# Designing a Minibinder Against the Sporulation Protein YyaC

The target is the sporulation protein YyaC from Laceyella, possibly one domain of it.

Target sequence: MEKEKWQIPFDHPDAVSLLTQRLDELLAPHSHRPLLCLCIGTDRSSGDTLGPLVGTLLTEAPSPKIQICGTLAQPVHAFSLNQTVAEIKQLANAPLIIAIDASLGKQKEVGMVEVGEGALIPGKGVGKKLPPVGDIYIKGIVNATGAMPSHILQTTRFHVTYEMATKISRALLTVAAAHSTPPG

Starting binder: SRHDEILERLPPKMKKLLKRIDRVEERLEKNNGDSKKPQRKRQRYIREFVRYRQMYLKRRRRR

Here is the predicted structure of the unmutated complex.
Amino acid sequence: MEKEKWQIPFDHPDAVSLLTQRLDELLAPHSHRPLLCLCIGTDRSSGDTLGPLVGTLLTEAPSPKIQICGTLAQPVHAFSLNQTVAEIKQLANAPLIIAIDASLGKQKEVGMVEVGEGALIPGKGVGKKLPPVGDIYIKGIVNATGAMPSHILQTTRFHVTYEMATKISRALLTVAAAHSTPPG
Amino acid sequence: SRHDEILERLPPKMKKLLKRIDRVEERLEKNNGDSKKPQRKRQRYIREFVRYRQMYLKRRRRR
Repeated sequence: MEKEKWQIPFDHPDAVSLLTQRLDELLAPHSHRPLLCLCIGTDRSSGDTLGPLVGTLLTEAPSPKIQICGTLAQPVHAFSLNQTVAEIKQLANAPLIIAIDASLGKQKEVGMVEVGEGALIPGKGVGKKLPPVGDIYIKGIVNATGAMPSHILQTTRFHVTYEMATKISRALLTVAAAHSTPPG
Repeated sequence: SRHDEILERLPPKMKKLLKRIDRVEERLEKNNGDSKKPQRKRQRYIREFVRYRQMYLKRRRRR
């Protein structure tokens, strides 16, 4: 049996409030843990920019109430992920890790933001086997699996990635402000 | 001013950069995608967009 996915179009008129509500549900059992966003990716393509763009937007808030790993200035590459995760595990306040990455999906899912409990596998589509990371995941579905290699027809345009990142970061700042445990 | 209001109102230079990115992406789409020169232009414009946004937000907060 397939498990249910929670997905919302990036351009849903209530995207920020629905993302906030979904994240509130997932965070409720973890009120005693500080929050950390692990923002995975680089600026090498418009789609792979999602994670580091979210991280960058989070740093713009004056007191984000959430620890941030991965920005455009200091990206967390899929290949350096194991070292970054090891450093996070050495923190005295074992934080709840919200992992954020661009993802592949079905053609009908391109443009969706998916949020769920559990780890994500980073770098799917680069042909590397990387370990699962995080306790809660946020995926922006930027390409279809099996897209034609000669075209970027199914690649999400940067303005889509930017709007995804804007809405994800707004939701994260809202839930972090309500979260009772400060960052580490 | 509120953080959300600033994000919704882009200054003219940021709108211009978004238009430049759109044009490069249209060129990539028409020319089979993986051209190195337009990809590097897109990368540069995205970095400029983010850097200018951060400078713009810092200036507004100081007022």

Every structure here is a computed model, and every verdict on binding rests on a predicted interface score; nothing was measured.

## 1. R47Y

The first candidate carries the mutation R47Y, in helix 3 of the binder. Predicted binding is essentially unchanged, so the starting design remains the best design so far. R47 forms a salt bridge with the target's D43. Y47 replaces it with an H-bond to D43, adds another to the backbone of L72, and lies against the L72 side chain. The binder's Q43 also gains an H-bond to D43. Elsewhere, E8 loses its salt bridge with the target's R170, and L57 and R61 lose their contacts at E60. A likely reading is that tyrosine's polar and aromatic contacts roughly make up for the lost charge pairing.

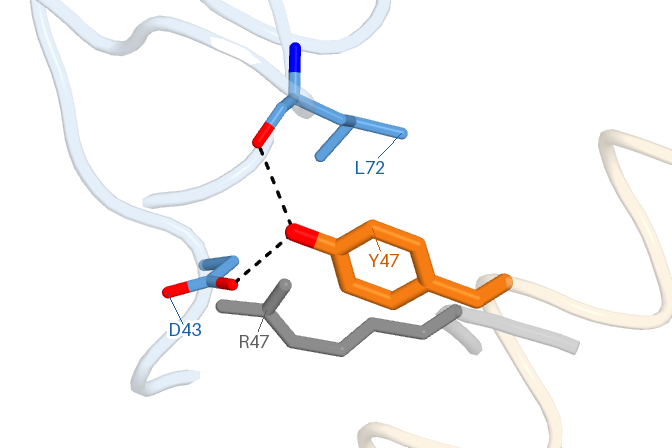
Close-up of R47Y, with the old side chain in gray, the new one in orange, and target residues D43 and L72 in blue. In every panel, a dashed line is a polar contact in that particular model; a bond that most other predictions lack is treated as absent in the text.

## 2. E25K

The next candidate makes the mutation E25K, in helix 2. It is predicted to diminish binding, and the starting design stays in place. In that design, E25 forms H-bonds to the target's S46 and to the backbone of F158, and it lies against R157. The model does not place K25 reliably at the interface, so its new contacts cannot be read. The chemistry still offers a plausible reason: the mutation swaps a negative charge for a positive one beside the positively charged R157, where repulsion would be expected.

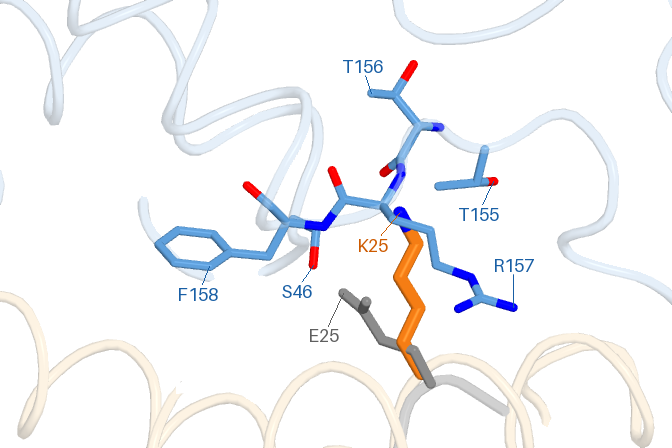
Close-up of E25K, laid onto the earlier design's pose, with target residues S46, T155, T156, R157 and F158.

## 3. L7Y

Helix 1 is the site of the third candidate, L7Y. Predicted binding is reduced, and the mutation is not kept. L7 sits at the edge of the interface, only lightly touching the target's E60 and Y162. The larger tyrosine, with its polar hydroxyl, has no dependable modelled position against the target. The contacts therefore do not explain the result. At most, the added bulk may be hard to fit here.

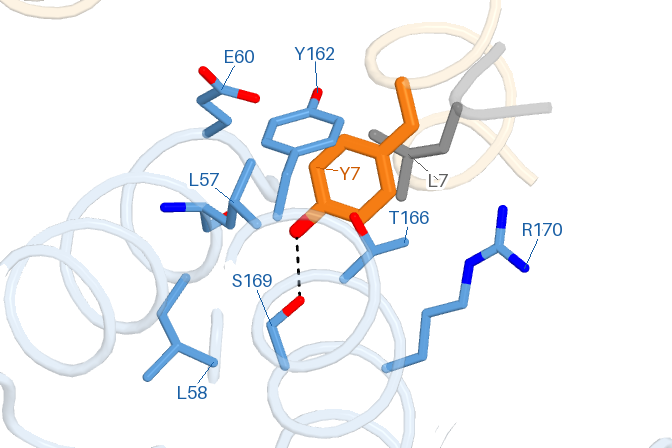
Close-up of L7Y, with target residues L57, L58, E60, Y162, T166, S169 and R170.

## 4. L18M

This candidate changes helix 2 with the mutation L18M. It is predicted to boost binding by a large margin and becomes the best design so far, so M18 is carried forward. L18 rests on the target's F158; M18 keeps that contact and also reaches H159. Helix 1 changes partners as well. R2 now lies against D11, H3 against H159 and I6 against E163, while D4 and E8 give up their contacts with R170. Methionine's longer, more flexible side chain probably helps it cover both F158 and H159, although the changes in helix 1 may contribute to the gain too.

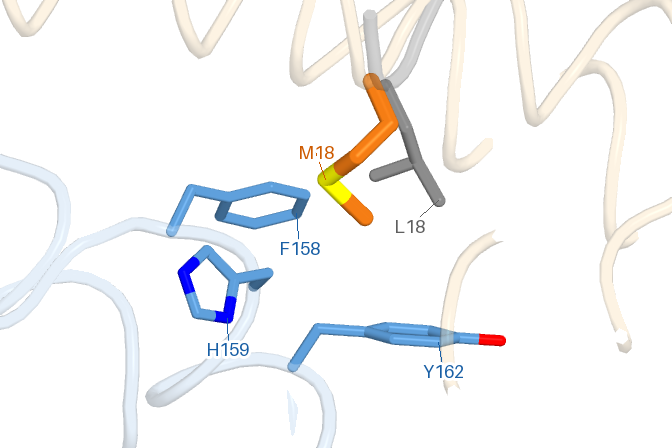
Close-up of L18M, with target residues F158, H159 and Y162.

## 5. I46L

With M18 in place, the next candidate adds I46L in helix 3. Predicted binding is reduced, and I46 is retained. I46 packs against the target's F158. L46 holds that contact and adds L72, while the binder's D22 and R42 gain H-bonds to the backbones of F158 and D43. In exchange, E25 loses its packing on R157 and F158, and V50 loses L72. Isoleucine and leucine are equally greasy and differ only in where they branch, so shape is the likelier issue: the new contacts seem to come at the expense of neighbors.

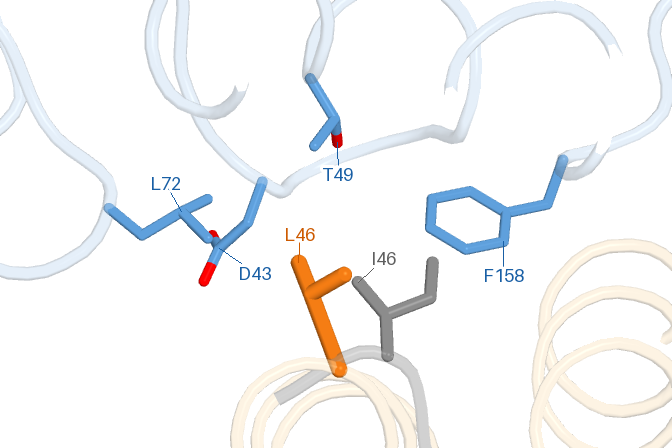
Close-up of I46L, with target residues D43, T49, L72 and F158.

## 6. I6Q

The mutation I6Q puts a polar side chain into helix 1. Predicted binding is improved, and this candidate becomes the best design so far, carrying both M18 and Q6. I6 had been lying against the target's E163, an awkward pairing of a greasy side chain with a charged one. Q6 instead forms an H-bond to the backbone of H159. Farther away, the backbone of the binder's N32 forms an H-bond to H151, and Q39 forms one to Q154. The improvement probably reflects a better polar match at position 6, though the distant H-bonds may share in it.

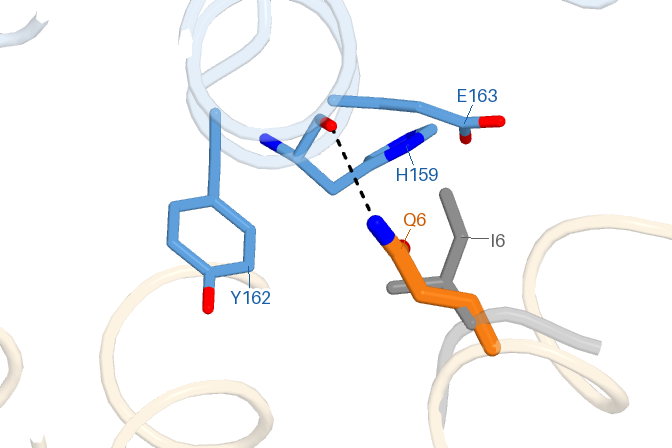
Close-up of I6Q, with target residues H159, Y162 and E163.

## 7. P12R

P12R alters the start of helix 2. Predicted binding is strongly reduced, and P12 stays. Neither the proline nor the arginine makes a steady contact with the target, so any effect must be indirect. What changes is R2, which in the best design so far lies against the target's D11, forms a salt bridge with E163 and sits close to the like-charged K167. All of that disappears. Proline restricts the backbone in a way arginine does not, so the mutation may disturb how the binder holds its own shape, but the contacts cannot confirm this.

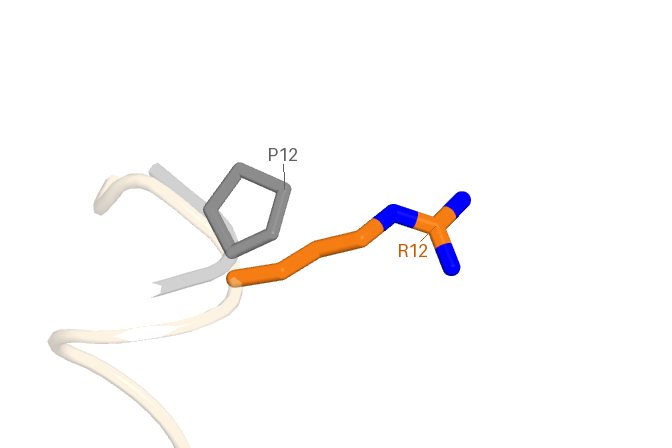
Close-up of P12R, where no target residue is close enough to be drawn.

## 8. E25I

Position 25 comes up again with E25I. This candidate is predicted to diminish binding severely, and E25 is kept. E25 packs on the target's R157 and F158 and forms an H-bond to the backbone of F158. I25 touches more residues, T155, T156, R157 and F158, but cannot form that H-bond. The whole binder shifts in the model. D22 takes over contacts with R157 and the F158 backbone, and R42 gains an H-bond to the backbone of R44, while R2 loses E163 and K167 and H3 loses H159. Since lysine also fares worse here, the acidic group of glutamate appears to be what suits this spot.

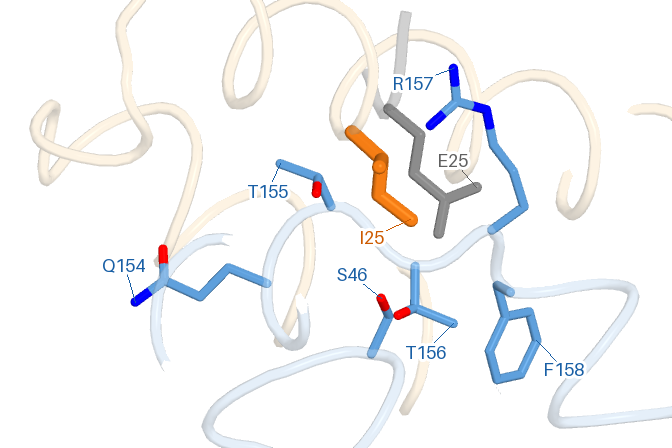
Close-up of E25I, with target residues S46, Q154, T155, T156, R157 and F158.

## 9. F49M

In helix 3, the candidate F49M replaces an aromatic ring with a flexible chain. Predicted binding is strongly reduced, and F49 remains. Both side chains pack against the same two target residues, F158 and Y162, so the list of partners does not separate them. The one recorded loss is Q6's H-bond to the backbone of H159. A reasonable inference is that a flat ring suits these two aromatic neighbors better than methionine does.

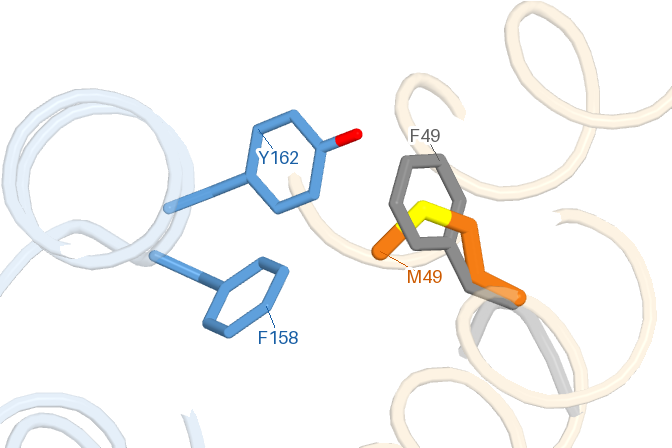
Close-up of F49M, with target residues F158 and Y162.

## 10. V50I

One position along, V50I enlarges a small greasy side chain. Predicted binding is about the same, so V50 is left in place. V50 packs only on the target's L72, whereas I50 also reaches L53 and Y162. The added contacts suit the greasy surroundings, but they bring no clear predicted gain. Evidently, touching more residues is not enough by itself.

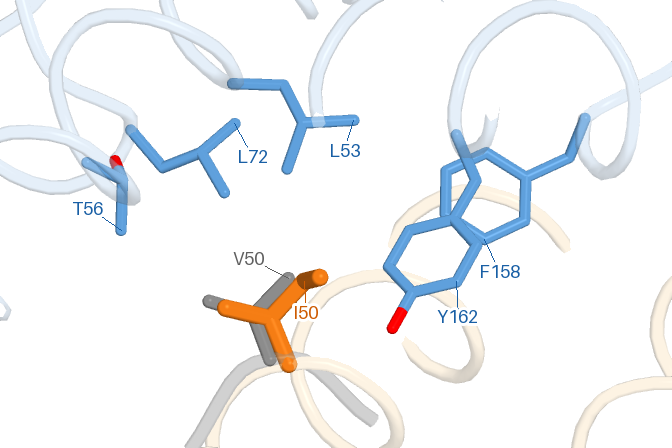
Close-up of V50I, with target residues L53, T56, L72, F158 and Y162.

## 11. L57F

L57F lies farther along helix 3. Predicted binding is reduced, and the best design so far keeps L57. The leucine only grazes the target's E60, while F57 packs against it. Meanwhile, the binder's R53 loses its own packing on E60. The likely drawback is that a greasy ring offers the acidic E60 no charge partner and crowds an arginine that does.

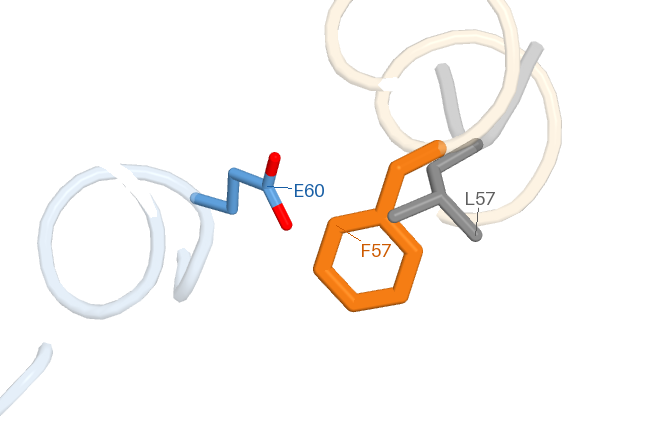
Close-up of L57F, with target residue E60.

## 12. R42Y

The candidate R42Y, at the start of the helix 3 contact region, is predicted to diminish binding severely, and R42 stays. R42 makes only light contact with the target's R44, S45 and S46. Y42 makes far more: it packs on D43, R44 and S45, and forms H-bonds to S46, to T49 and to the backbones of S45 and S46. Yet the whole binder shifts, and R2 loses its contacts with D11, E163 and K167. Perhaps the bulky tyrosine secures its local contacts by pulling the rest of the binder out of a better position.

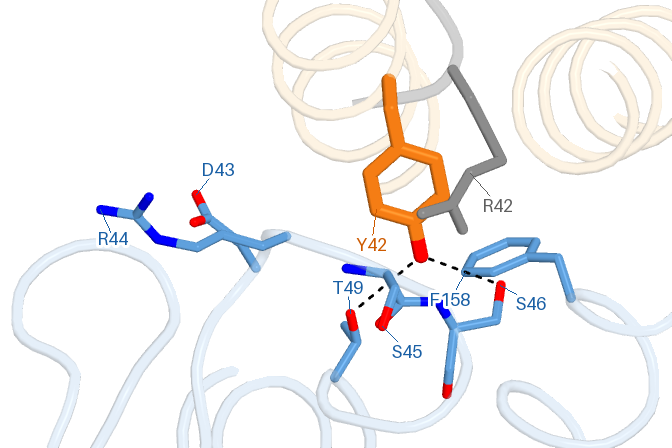
Close-up of R42Y, with target residues D43, R44, S45, S46, T49 and F158.

## 13. Q54E

Q54E changes little in size but adds a negative charge. Predicted binding is strongly reduced, and Q54 is retained. The glutamine packs on the target's E60; E54 has no steady contact with the target. R53 also loses its packing on E60, and the distant H-bonds from N32 to H151 and from Q39 to Q154 vanish. Repulsion between two acidic side chains is the probable cause.

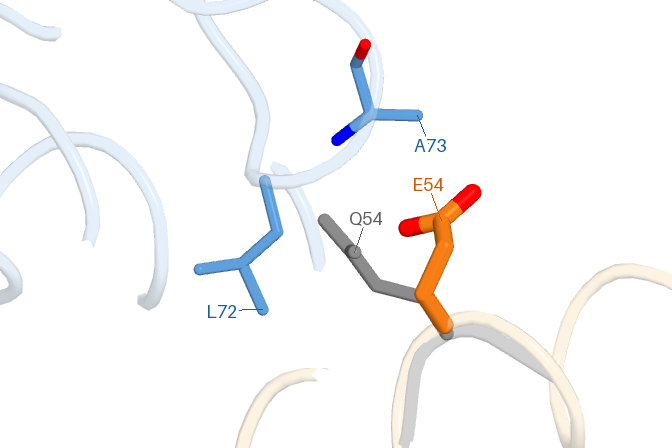
Close-up of Q54E, with the old binder laid onto the new pose and target residues L72 and A73.

## 14. R53F

Next door, R53F exchanges a charged side chain for an aromatic one. The candidate is predicted to bind far less well, and R53 is kept. R53 packs on the target's L57 and E60, forms a salt bridge with E60 and an H-bond to Y162. F53 packs instead on L53, L57, L72 and Y162, and the binder shifts. L10 gains contact with Y162, E25 a salt bridge with R157, and R42 an H-bond to S46, but R2 loses its partners. The greasy contacts apparently do not repay the loss of a positive charge opposite E60.

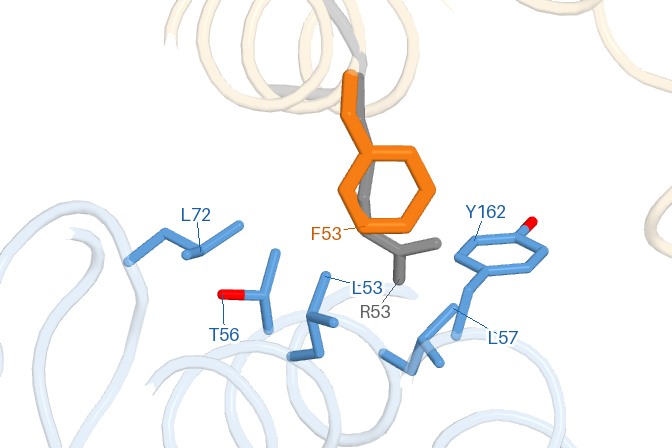
Close-up of R53F, with the old binder laid onto the new pose and target residues L53, T56, L57, L72 and Y162.

## 15. R2P

R2P removes the arginine near the binder's N-terminus. Predicted binding is unchanged, and R2 stays. P2 has no steady contact with the target, so the packing on D11, the salt bridge with E163 and the closeness to K167 all go, as does Q39's H-bond to Q154. Attraction to E163 and repulsion from K167 may largely cancel. This also suggests that where R2 lost its partners in earlier candidates, that loss alone was unlikely to be the main problem.

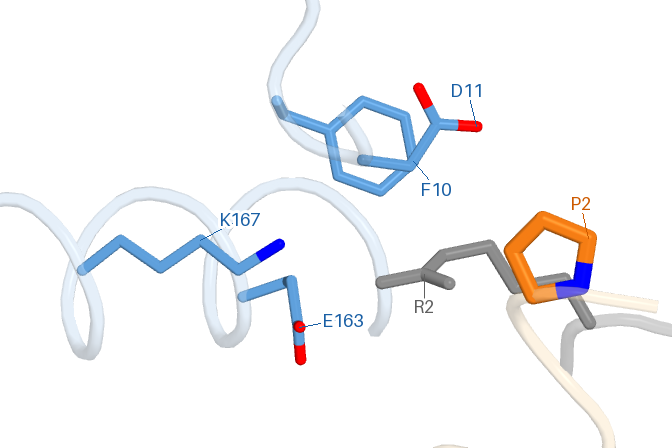
Close-up of R2P, with target residues F10, D11, E163 and K167.

## 16. V50M

Position 50 returns with V50M. Predicted binding is improved, and the candidate becomes the best design so far, now with M50 alongside M18 and Q6. Where V50 packs on the target's L72 alone, M50 reaches L53, L57, L72 and Y162. Q39 loses its H-bond to Q154, apparently at little cost. Isoleucine reached three of those four residues without a clear gain, so methionine's extra length and flexibility probably matter.

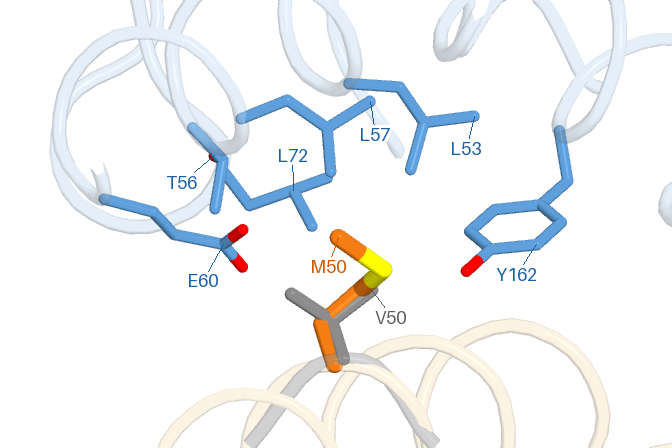
Close-up of V50M, with target residues L53, T56, L57, E60, L72 and Y162.

## The final design

The overall best design combines L18M + I6Q + V50M, and its predicted binding is far better than that of the starting design.

Final binder: SRHDEQLERLPPKMKKLMKRIDRVEERLEKNNGDSKKPQRKRQRYIREFMRYRQMYLKRRRRR

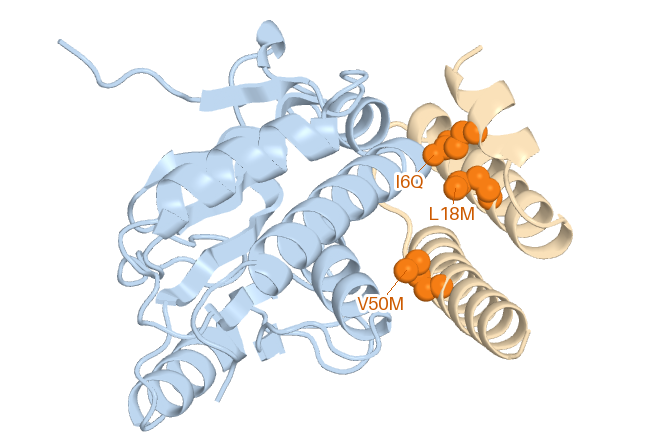
The whole final complex, with the target in pale blue, the binder in pale orange, and the side chains that differ from the start as orange spheres.

## What this target wants from a binder

The predictions favor a greasy core edged with well-matched polar groups. At the core, flexible methionines do well at binder position 18, against the target's F158 and H159, and at position 50, among L53, L57, L72 and Y162. Methionine is no universal answer, though: position 49 favors phenylalanine beside F158 and Y162. Position 46 favors isoleucine over leucine.

Around that core, charge matters. Position 25 favors glutamate, near R157 and the backbone of F158; both lysine and isoleucine fare worse. Position 53 favors arginine, which pairs with E60, and position 54 favors neutral glutamine over glutamate. At position 6, glutamine is preferred to isoleucine, probably for its H-bond to the H159 backbone. Position 47 accepts arginine or tyrosine, both of which can engage D43, and position 2 tolerates the loss of its arginine.

The predictions advise against adding negative charge or greasy bulk near E60, and against trading a well-seated pose for more local contacts, as tyrosine at position 42 does. They also favor keeping P12 and L7, though the contacts do not show why.